Client: The target is a phage tail assembly protein from Paracoccaceae, possibly just one domain of it, and the site is a mostly helical surface with an adjoining loop. My binder is a 68-residue minibinder.

Target sequence: MFKLKKNATFLHDVPVQWPVDEIDGKGGFEEVTLKTRYRVLDAETLRMHDDLMSEHGQNAFLRAAIVGFPAVVDDDGQPVPDDDALFDRILGLTFCRVPLLRTYQAAMTGARAKN

Starting binder: SEKMEELKKRAEELIAELEKFASPSDINFVREFFRVAAKDGDEAELEWLIEMLERALRKAIKKAEEAQ

Predicted structure:
Amino acid sequence: MFKLKKNATFLHDVPVQWPVDEIDGKGGFEEVTLKTRYRVLDAETLRMHDDLMSEHGQNAFLRAAIVGFPAVVDDDGQPVPDDDALFDRILGLTFCRVPLLRTYQAAMTGARAKN
Amino acid sequence: SEKMEELKKRAEELIAELEKFASPSDINFVREFFRVAAKDGDEAELEWLIEMLERALRKAIKKAEEAQ
């Protein structure tokens, strides 16, 4: 049964390559998962976001497409509040914005990677 | 694959051209998107990036010409 829900959301695990401490001049990345709750945007709204190669356009799009990050923890393993400050922190990081945008595109097209 | 290498080369050429107009922040996003898509071997994402780079470059050139 197909259900058309207003303001539908979905969870997706977003793979982020997080920079880690450089040792002996060798920098590295650790793959971590950023669980992200996305919003289903309609085609009209998606079309309005046509400046995706600029930081401003990326931020505007992701703020429209993302509800929040419900599973973030700090260094002590304690939950971080899923609020605007967390949202701003994550969207300020290029290495987060890229996988967030890539994951949303793949999810919304459905067939992009497989069909 | 041969197609993947062609896509990487084309994307690198467009990124180099866009860097002449783009802010450091914008170019950082583009380079990171390229790095991850290339690492994953994701041809569809590279094709999308190339299309967006071509559009962004055309807009940047037109805006620069109008500002002259």

How do the two meet?

Consultant: The binder's second helix runs past the target's E55, V98 and R102, while its third lies against the target loop carrying D50 and M53. These structures, and all effects on binding, are a prediction model's presumably reasonable guesses rather than measurements. Each mutant is compared with the parent sequence, meaning the best design so far, and a replacement is carried forward only if it improves on that.

Client: What happens with A to D at position 56? In the third helix, that alanine rests against the target's M53.

Consultant: This is predicted to diminish binding, and the mutant has no reliable placement on the target. A charged carboxylate is probably a poor neighbor for the nonpolar methionine.

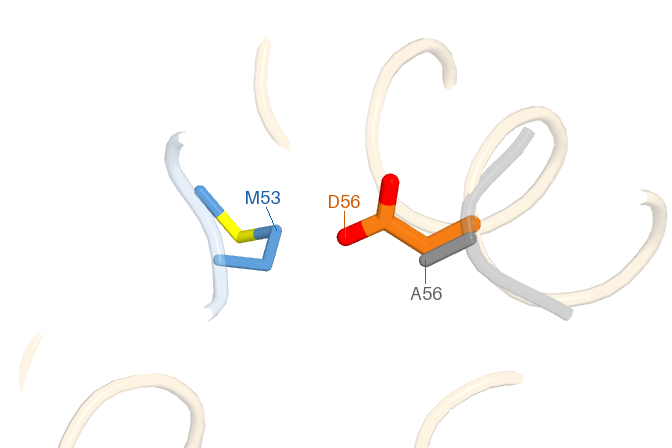
A to D at position 56, with the old side chain gray, the new one orange and the target's M53 blue. These views use one predicted model apiece and draw its polar contacts as dashes; the text goes by what most predictions agree on, which may be fewer bonds.

Client: E45, also in the third helix, lies against the target's R102 and forms a salt bridge with it. What about E to Q at position 45?

Consultant: It is predicted to be tolerated, without a gain. Glutamine stays against R102 and hydrogen bonds to its side chain and backbone, while the binder's W48 loses contact with the target's M53. Neutral hydrogen bonds can apparently stand in for this charge pair.

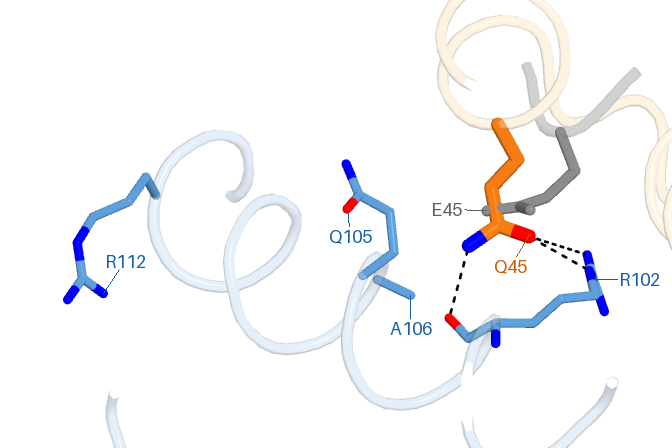
E to Q at position 45, with the target's R102, Q105, A106 and R112.

Client: And D to E at position 26? This second-helix aspartate touches the target's S54 and hydrogen bonds to the backbone of its E55.

Consultant: That mutant is inferior by the score, and its docking is uncertain. The charge is unchanged, so length is the likely cause: an extra methylene may push the carboxylate past a backbone partner that cannot easily follow.

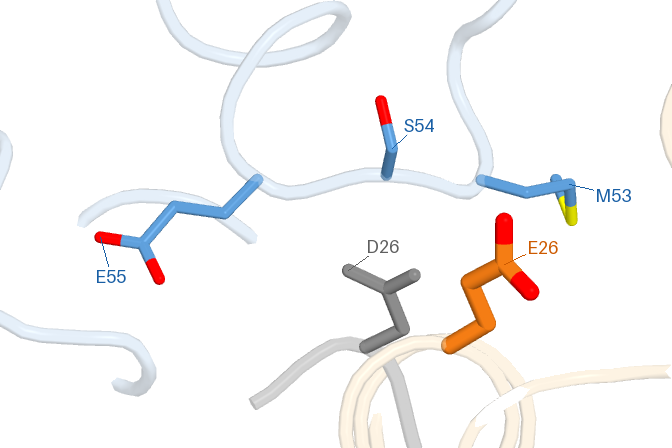
D to E at position 26, near the target's M53, S54 and E55.

Client: Back at the alanine on the target's M53, how does A to S at position 56 fare?

Consultant: The score is about level with the parent sequence. Serine keeps the M53 contact, presumably because it is small and, unlike aspartate, uncharged.

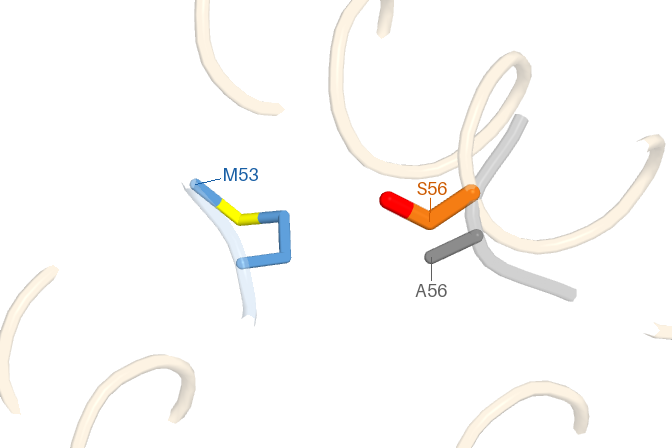
A to S at position 56, beside the target's M53.

Client: In the second helix, F29 lies against the target's Q58, R97 and V98. What does F to S at position 29 do?

Consultant: Predicted binding is essentially unchanged. Serine hydrogen bonds to Q58, and the binder's W48 loses contact with the target's L101. The new polar bond may offset some of the packing lost with the ring.

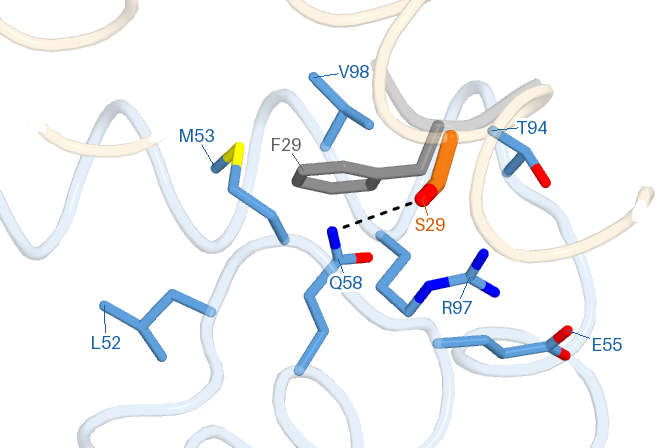
F to S at position 29, with target residues including Q58, R97 and V98.

Client: One turn along, E32 touches the target's V98. What about E to M at position 32?

Consultant: This is predicted to boost binding, so M32 enters the parent sequence. Methionine reaches the target's T94 and F95 as well as V98, and the binder's F29 gains contact with the target's L101. A flexible nonpolar chain probably suits this largely hydrophobic patch better than a charge does.

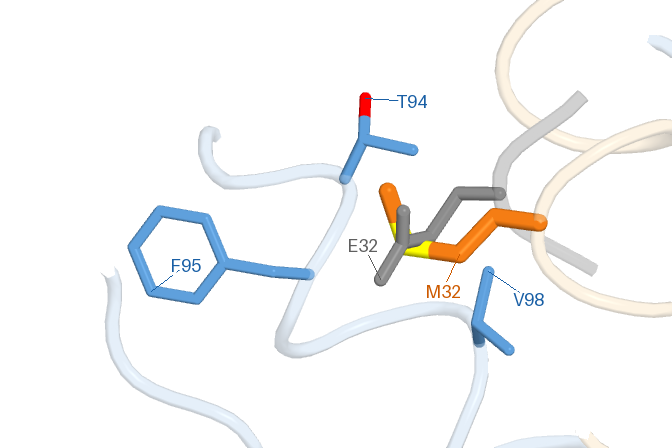
E to M at position 32, with the target's T94, F95 and V98.

Client: A37 in the second helix only grazes the target's R102. How about A to K at position 37?

Consultant: The mutant is far less likely to bind, by the model, which finds no convincing complex. Lysine may be too long for the space, and it would bring a positive charge toward the arginine.

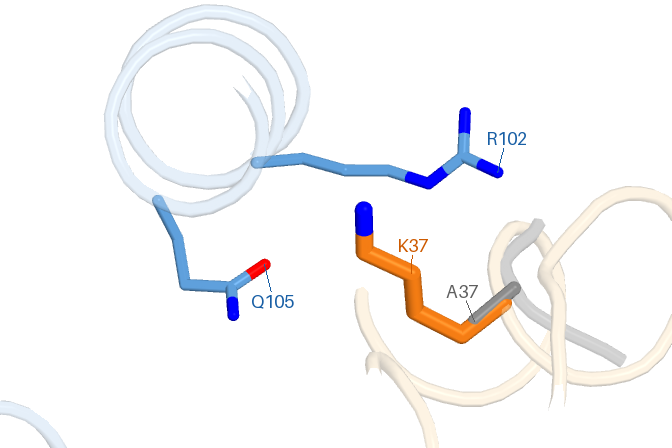
A to K at position 37, overlaid on the parent sequence's pose, with the target's R102 and Q105.

Client: S25, early in that helix, hydrogen bonds to the target's E55. What comes of S to R at position 25?

Consultant: It is neither superior nor inferior by the score. Arginine forms a salt bridge with E55 but also approaches the target's R97, so attraction and repulsion may cancel.

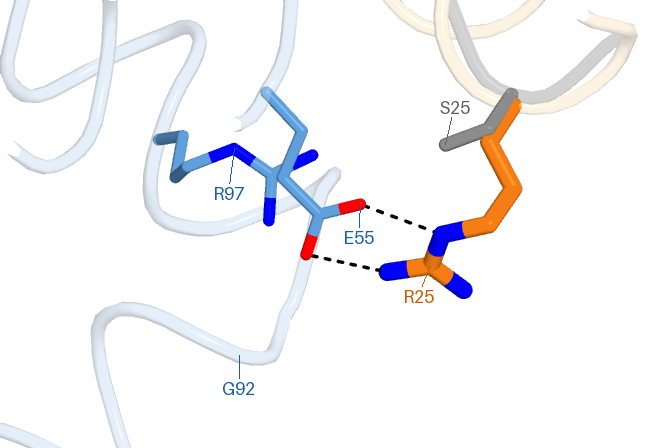
S to R at position 25, with the target's E55, G92 and R97.

Client: In the third helix, K59 makes a salt bridge with the target's D50 and a hydrogen bond to its backbone. What about K to P at position 59?

Consultant: The replacement is predicted to be severely damaging, leaving no dependable binding arrangement. Proline can make neither of those side-chain interactions, and because it lacks a backbone amide hydrogen, it probably disturbs the helix too.

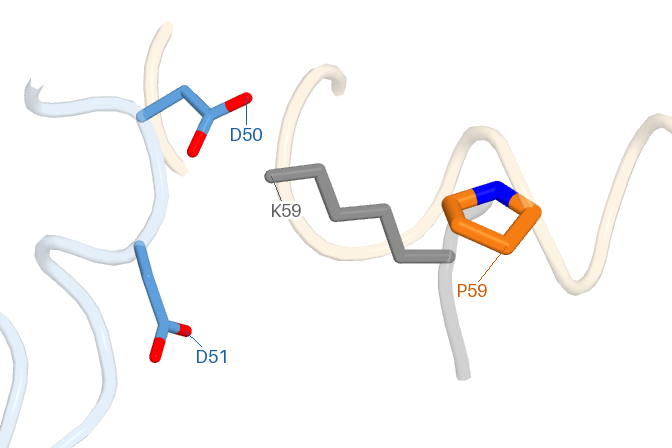
K to P at position 59, beside the target's D50 and D51.

Client: F33 in the second helix sits against the target's V98 and R102. How does F to S at position 33 turn out?

Consultant: It is far inferior by the score, and the model cannot place the binder with confidence. The ring probably covers the valine and the arginine's hydrocarbon stem, which a small polar residue cannot do.

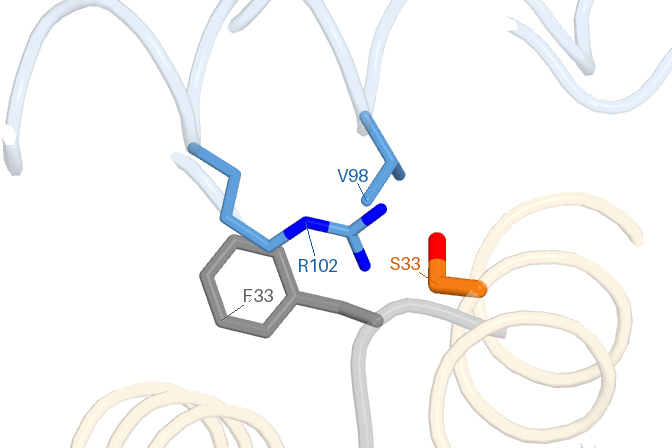
F to S at position 33, with the target's V98 and R102.

Client: And F to V at position 33, replacing the same ring on the target's V98 and R102?

Consultant: This is predicted to diminish binding sharply, again without a trustworthy complex. Nonpolar character alone seems insufficient. Valine lacks the ring's reach, and its branching near the backbone is less favorable in a helix.

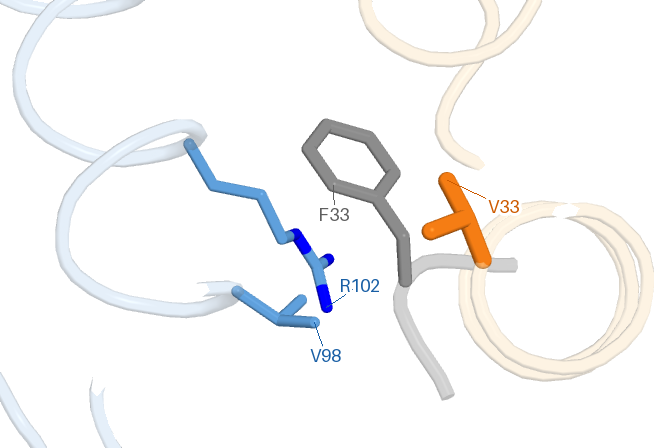
F to V at position 33, with the target's V98 and R102.

Client: The binder's L53, in the third helix, just brushes the target's M53. What about L to F at position 53?

Consultant: By the model, binding becomes much less likely, and no clear docking emerges. So slight a contact doesn't explain that, though the larger ring might crowd the binder's own core or the target loop.

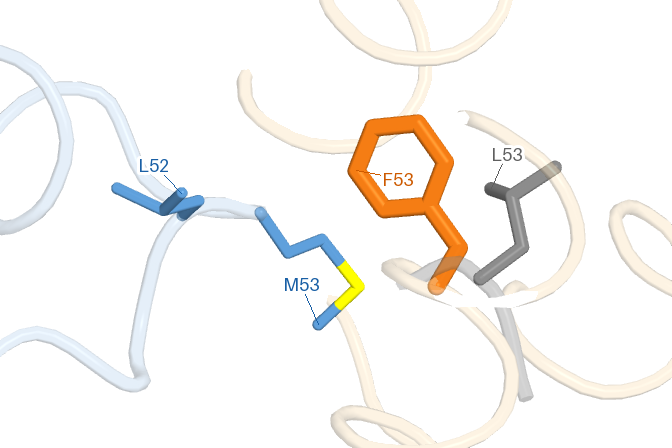
L to F at binder position 53, near the target's L52 and M53.

Client: V36 in the second helix leans on the target's R102. What does V to E at position 36 do?

Consultant: It is predicted to be advantageous, and E36 joins M32 in the parent sequence. Glutamate still lies against R102, while the binder's W48 gains a hydrogen bond to the target's Q105. A negative charge near the arginine plausibly helps, although no salt bridge appears in this mutant.

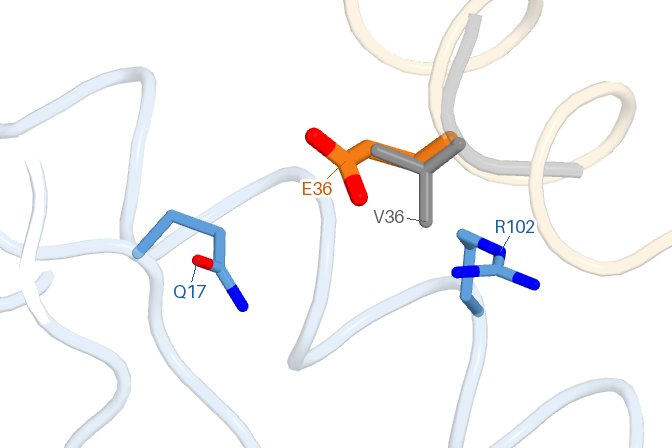
V to E at position 36, with the target's Q17 and R102.

Client: N28, on the same helix, has only a glancing contact with the target's T94. How about N to E at position 28?

Consultant: The prediction is that it is tolerated, with no net benefit. Glutamate settles against T94 and hydrogen bonds to it, but the binder's F29 loses the target's L101, and W48 loses its hydrogen bond to the target's Q105. Those changes may balance out.

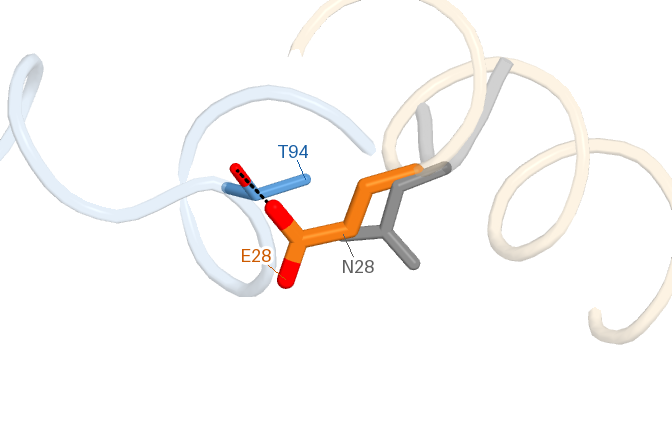
N to E at position 28, beside the target's T94.

Client: With M32 and E36 in place, S25 still hydrogen bonds to the target's E55. What does S to R at position 25 do here?

Consultant: Once more the score hardly moves. Arginine again pairs with E55 while sitting close to the target's positive R97, which suggests the same trade-off.

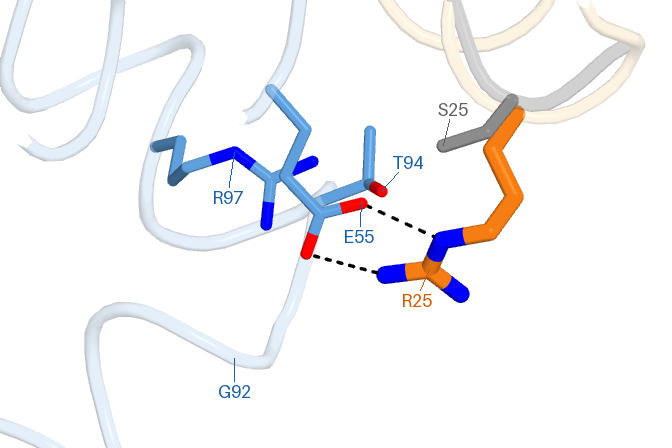
S to R at position 25, with the target's E55, G92, T94 and R97.

Client: What about E to D at position 36, where the glutamate rests on the target's R102?

Consultant: This mutant is about as likely to bind, by the model, so E36 stays. Aspartate keeps the R102 contact, though the hydrogen bond from the binder's W48 to the target's Q105 goes. That suggests the charge matters more here than side-chain length or that bond.

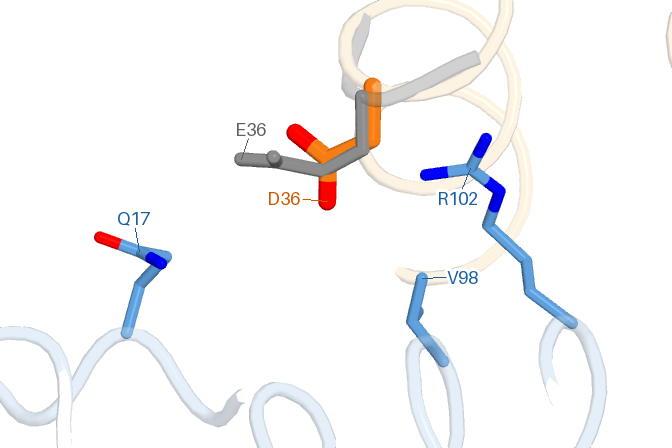
E to D at position 36, with the target's Q17, V98 and R102.

Client: F29 now contacts the target's Q58, T94, R97, V98 and L101. How does F to Y at position 29 fare?

Consultant: It is predicted to be highly damaging, and the binder's placement becomes unreliable. Since serine is tolerated here in an earlier parent sequence, polarity alone is an unlikely cause. More probably, the ring fits so closely that an added hydroxyl has no room.

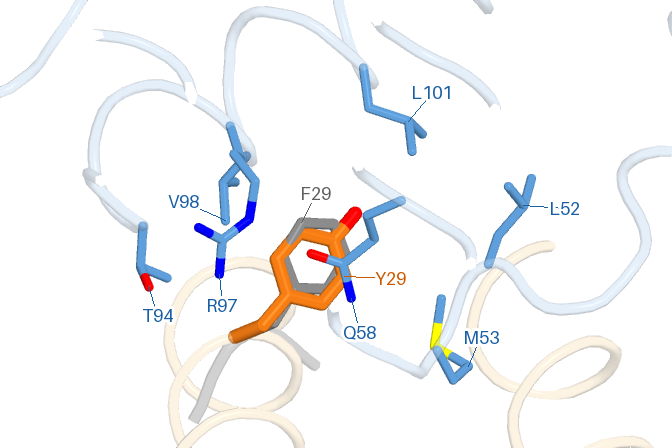
F to Y at position 29, with target residues including Q58, T94, R97, V98 and L101.

Client: What happens with A to P at position 56, the alanine against the target's M53?

Consultant: By the score, it is greatly inferior. Proline holds no consistent contact with the target, and the binder's K59 loses both its hydrogen bond and its salt bridge to the target's D50. A distorted third helix could explain losses a turn away.

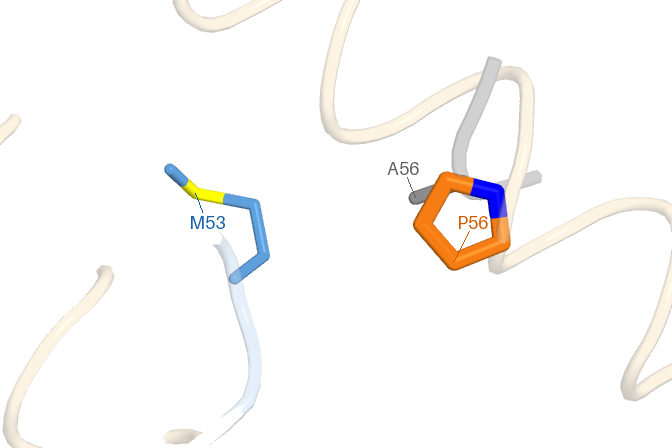
A to P at position 56, beside the target's M53.

Client: And E to G at position 45? That glutamate still lies against the target's R102 in a salt bridge.

Consultant: This mutant is superior by the score and becomes the parent sequence. Glycine only skims the target's Q105, while D42 in the binder's loop regains a salt bridge with R102. The binder also gives up V30's contact with the target's M53, F33's with its L101, and W48's hydrogen bond to its Q105. The contacts don't fully explain the gain, but removing the side chain may let R102 settle among the other acidic residues, as glutamine would not.

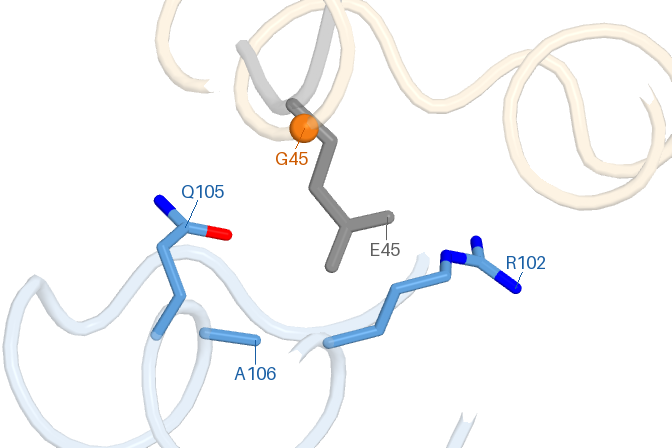
E to G at position 45, with the target's R102, Q105 and A106.

Client: Which design is best overall?

Consultant: The one combining E to M at position 32, V to E at position 36 and E to G at position 45. It is far superior to the start by the score, and its interface is predicted with confidence.

Final binder: SEKMEELKKRAEELIAELEKFASPSDINFVRMFFREAAKDGDEAGLEWLIEMLERALRKAIKKAEEAQ

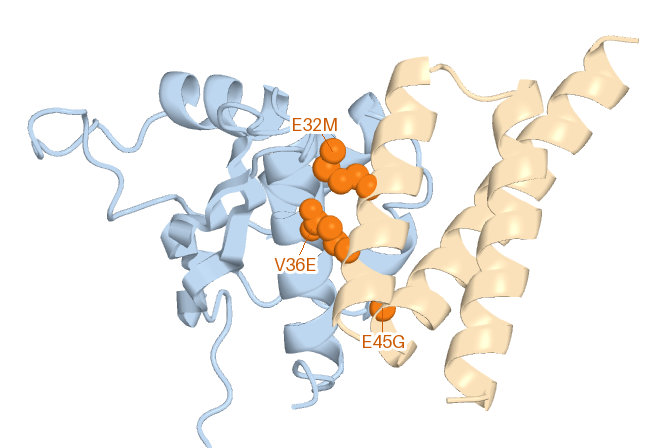
The whole final complex, with the target pale blue, the binder pale orange and side chains that differ from the start as orange spheres.

Client: So what does this target want from a binder?

Consultant: The predictions favor a nonpolar center. The binder's F29, M32 and F33 cover the surface around the target's V98, with the ring apparently needed at 33, whereas 29 also accepts serine. The binder's L49, M52 and A56 gather around the target's M53, and position 56 suits a small, uncharged residue. W48 lies against the target's L52, L101 and Q105, though like L49 and M52 it is untested by replacement.

Around that center, the model favors complementary polar groups. The binder's E36, D40 and D42 all form salt bridges with the target's R102 in the final design, and position 45 does best with glycine. The short D26 meets the backbone of the target's E55, and K59 pairs with the target's D50 and D51.

The predictions argue against proline at 56 or 59, aspartate at 56, lysine at 37, and serine or valine at 33. They also disfavor seemingly conservative enlargements: glutamate at 26, tyrosine at 29 and phenylalanine at binder position 53.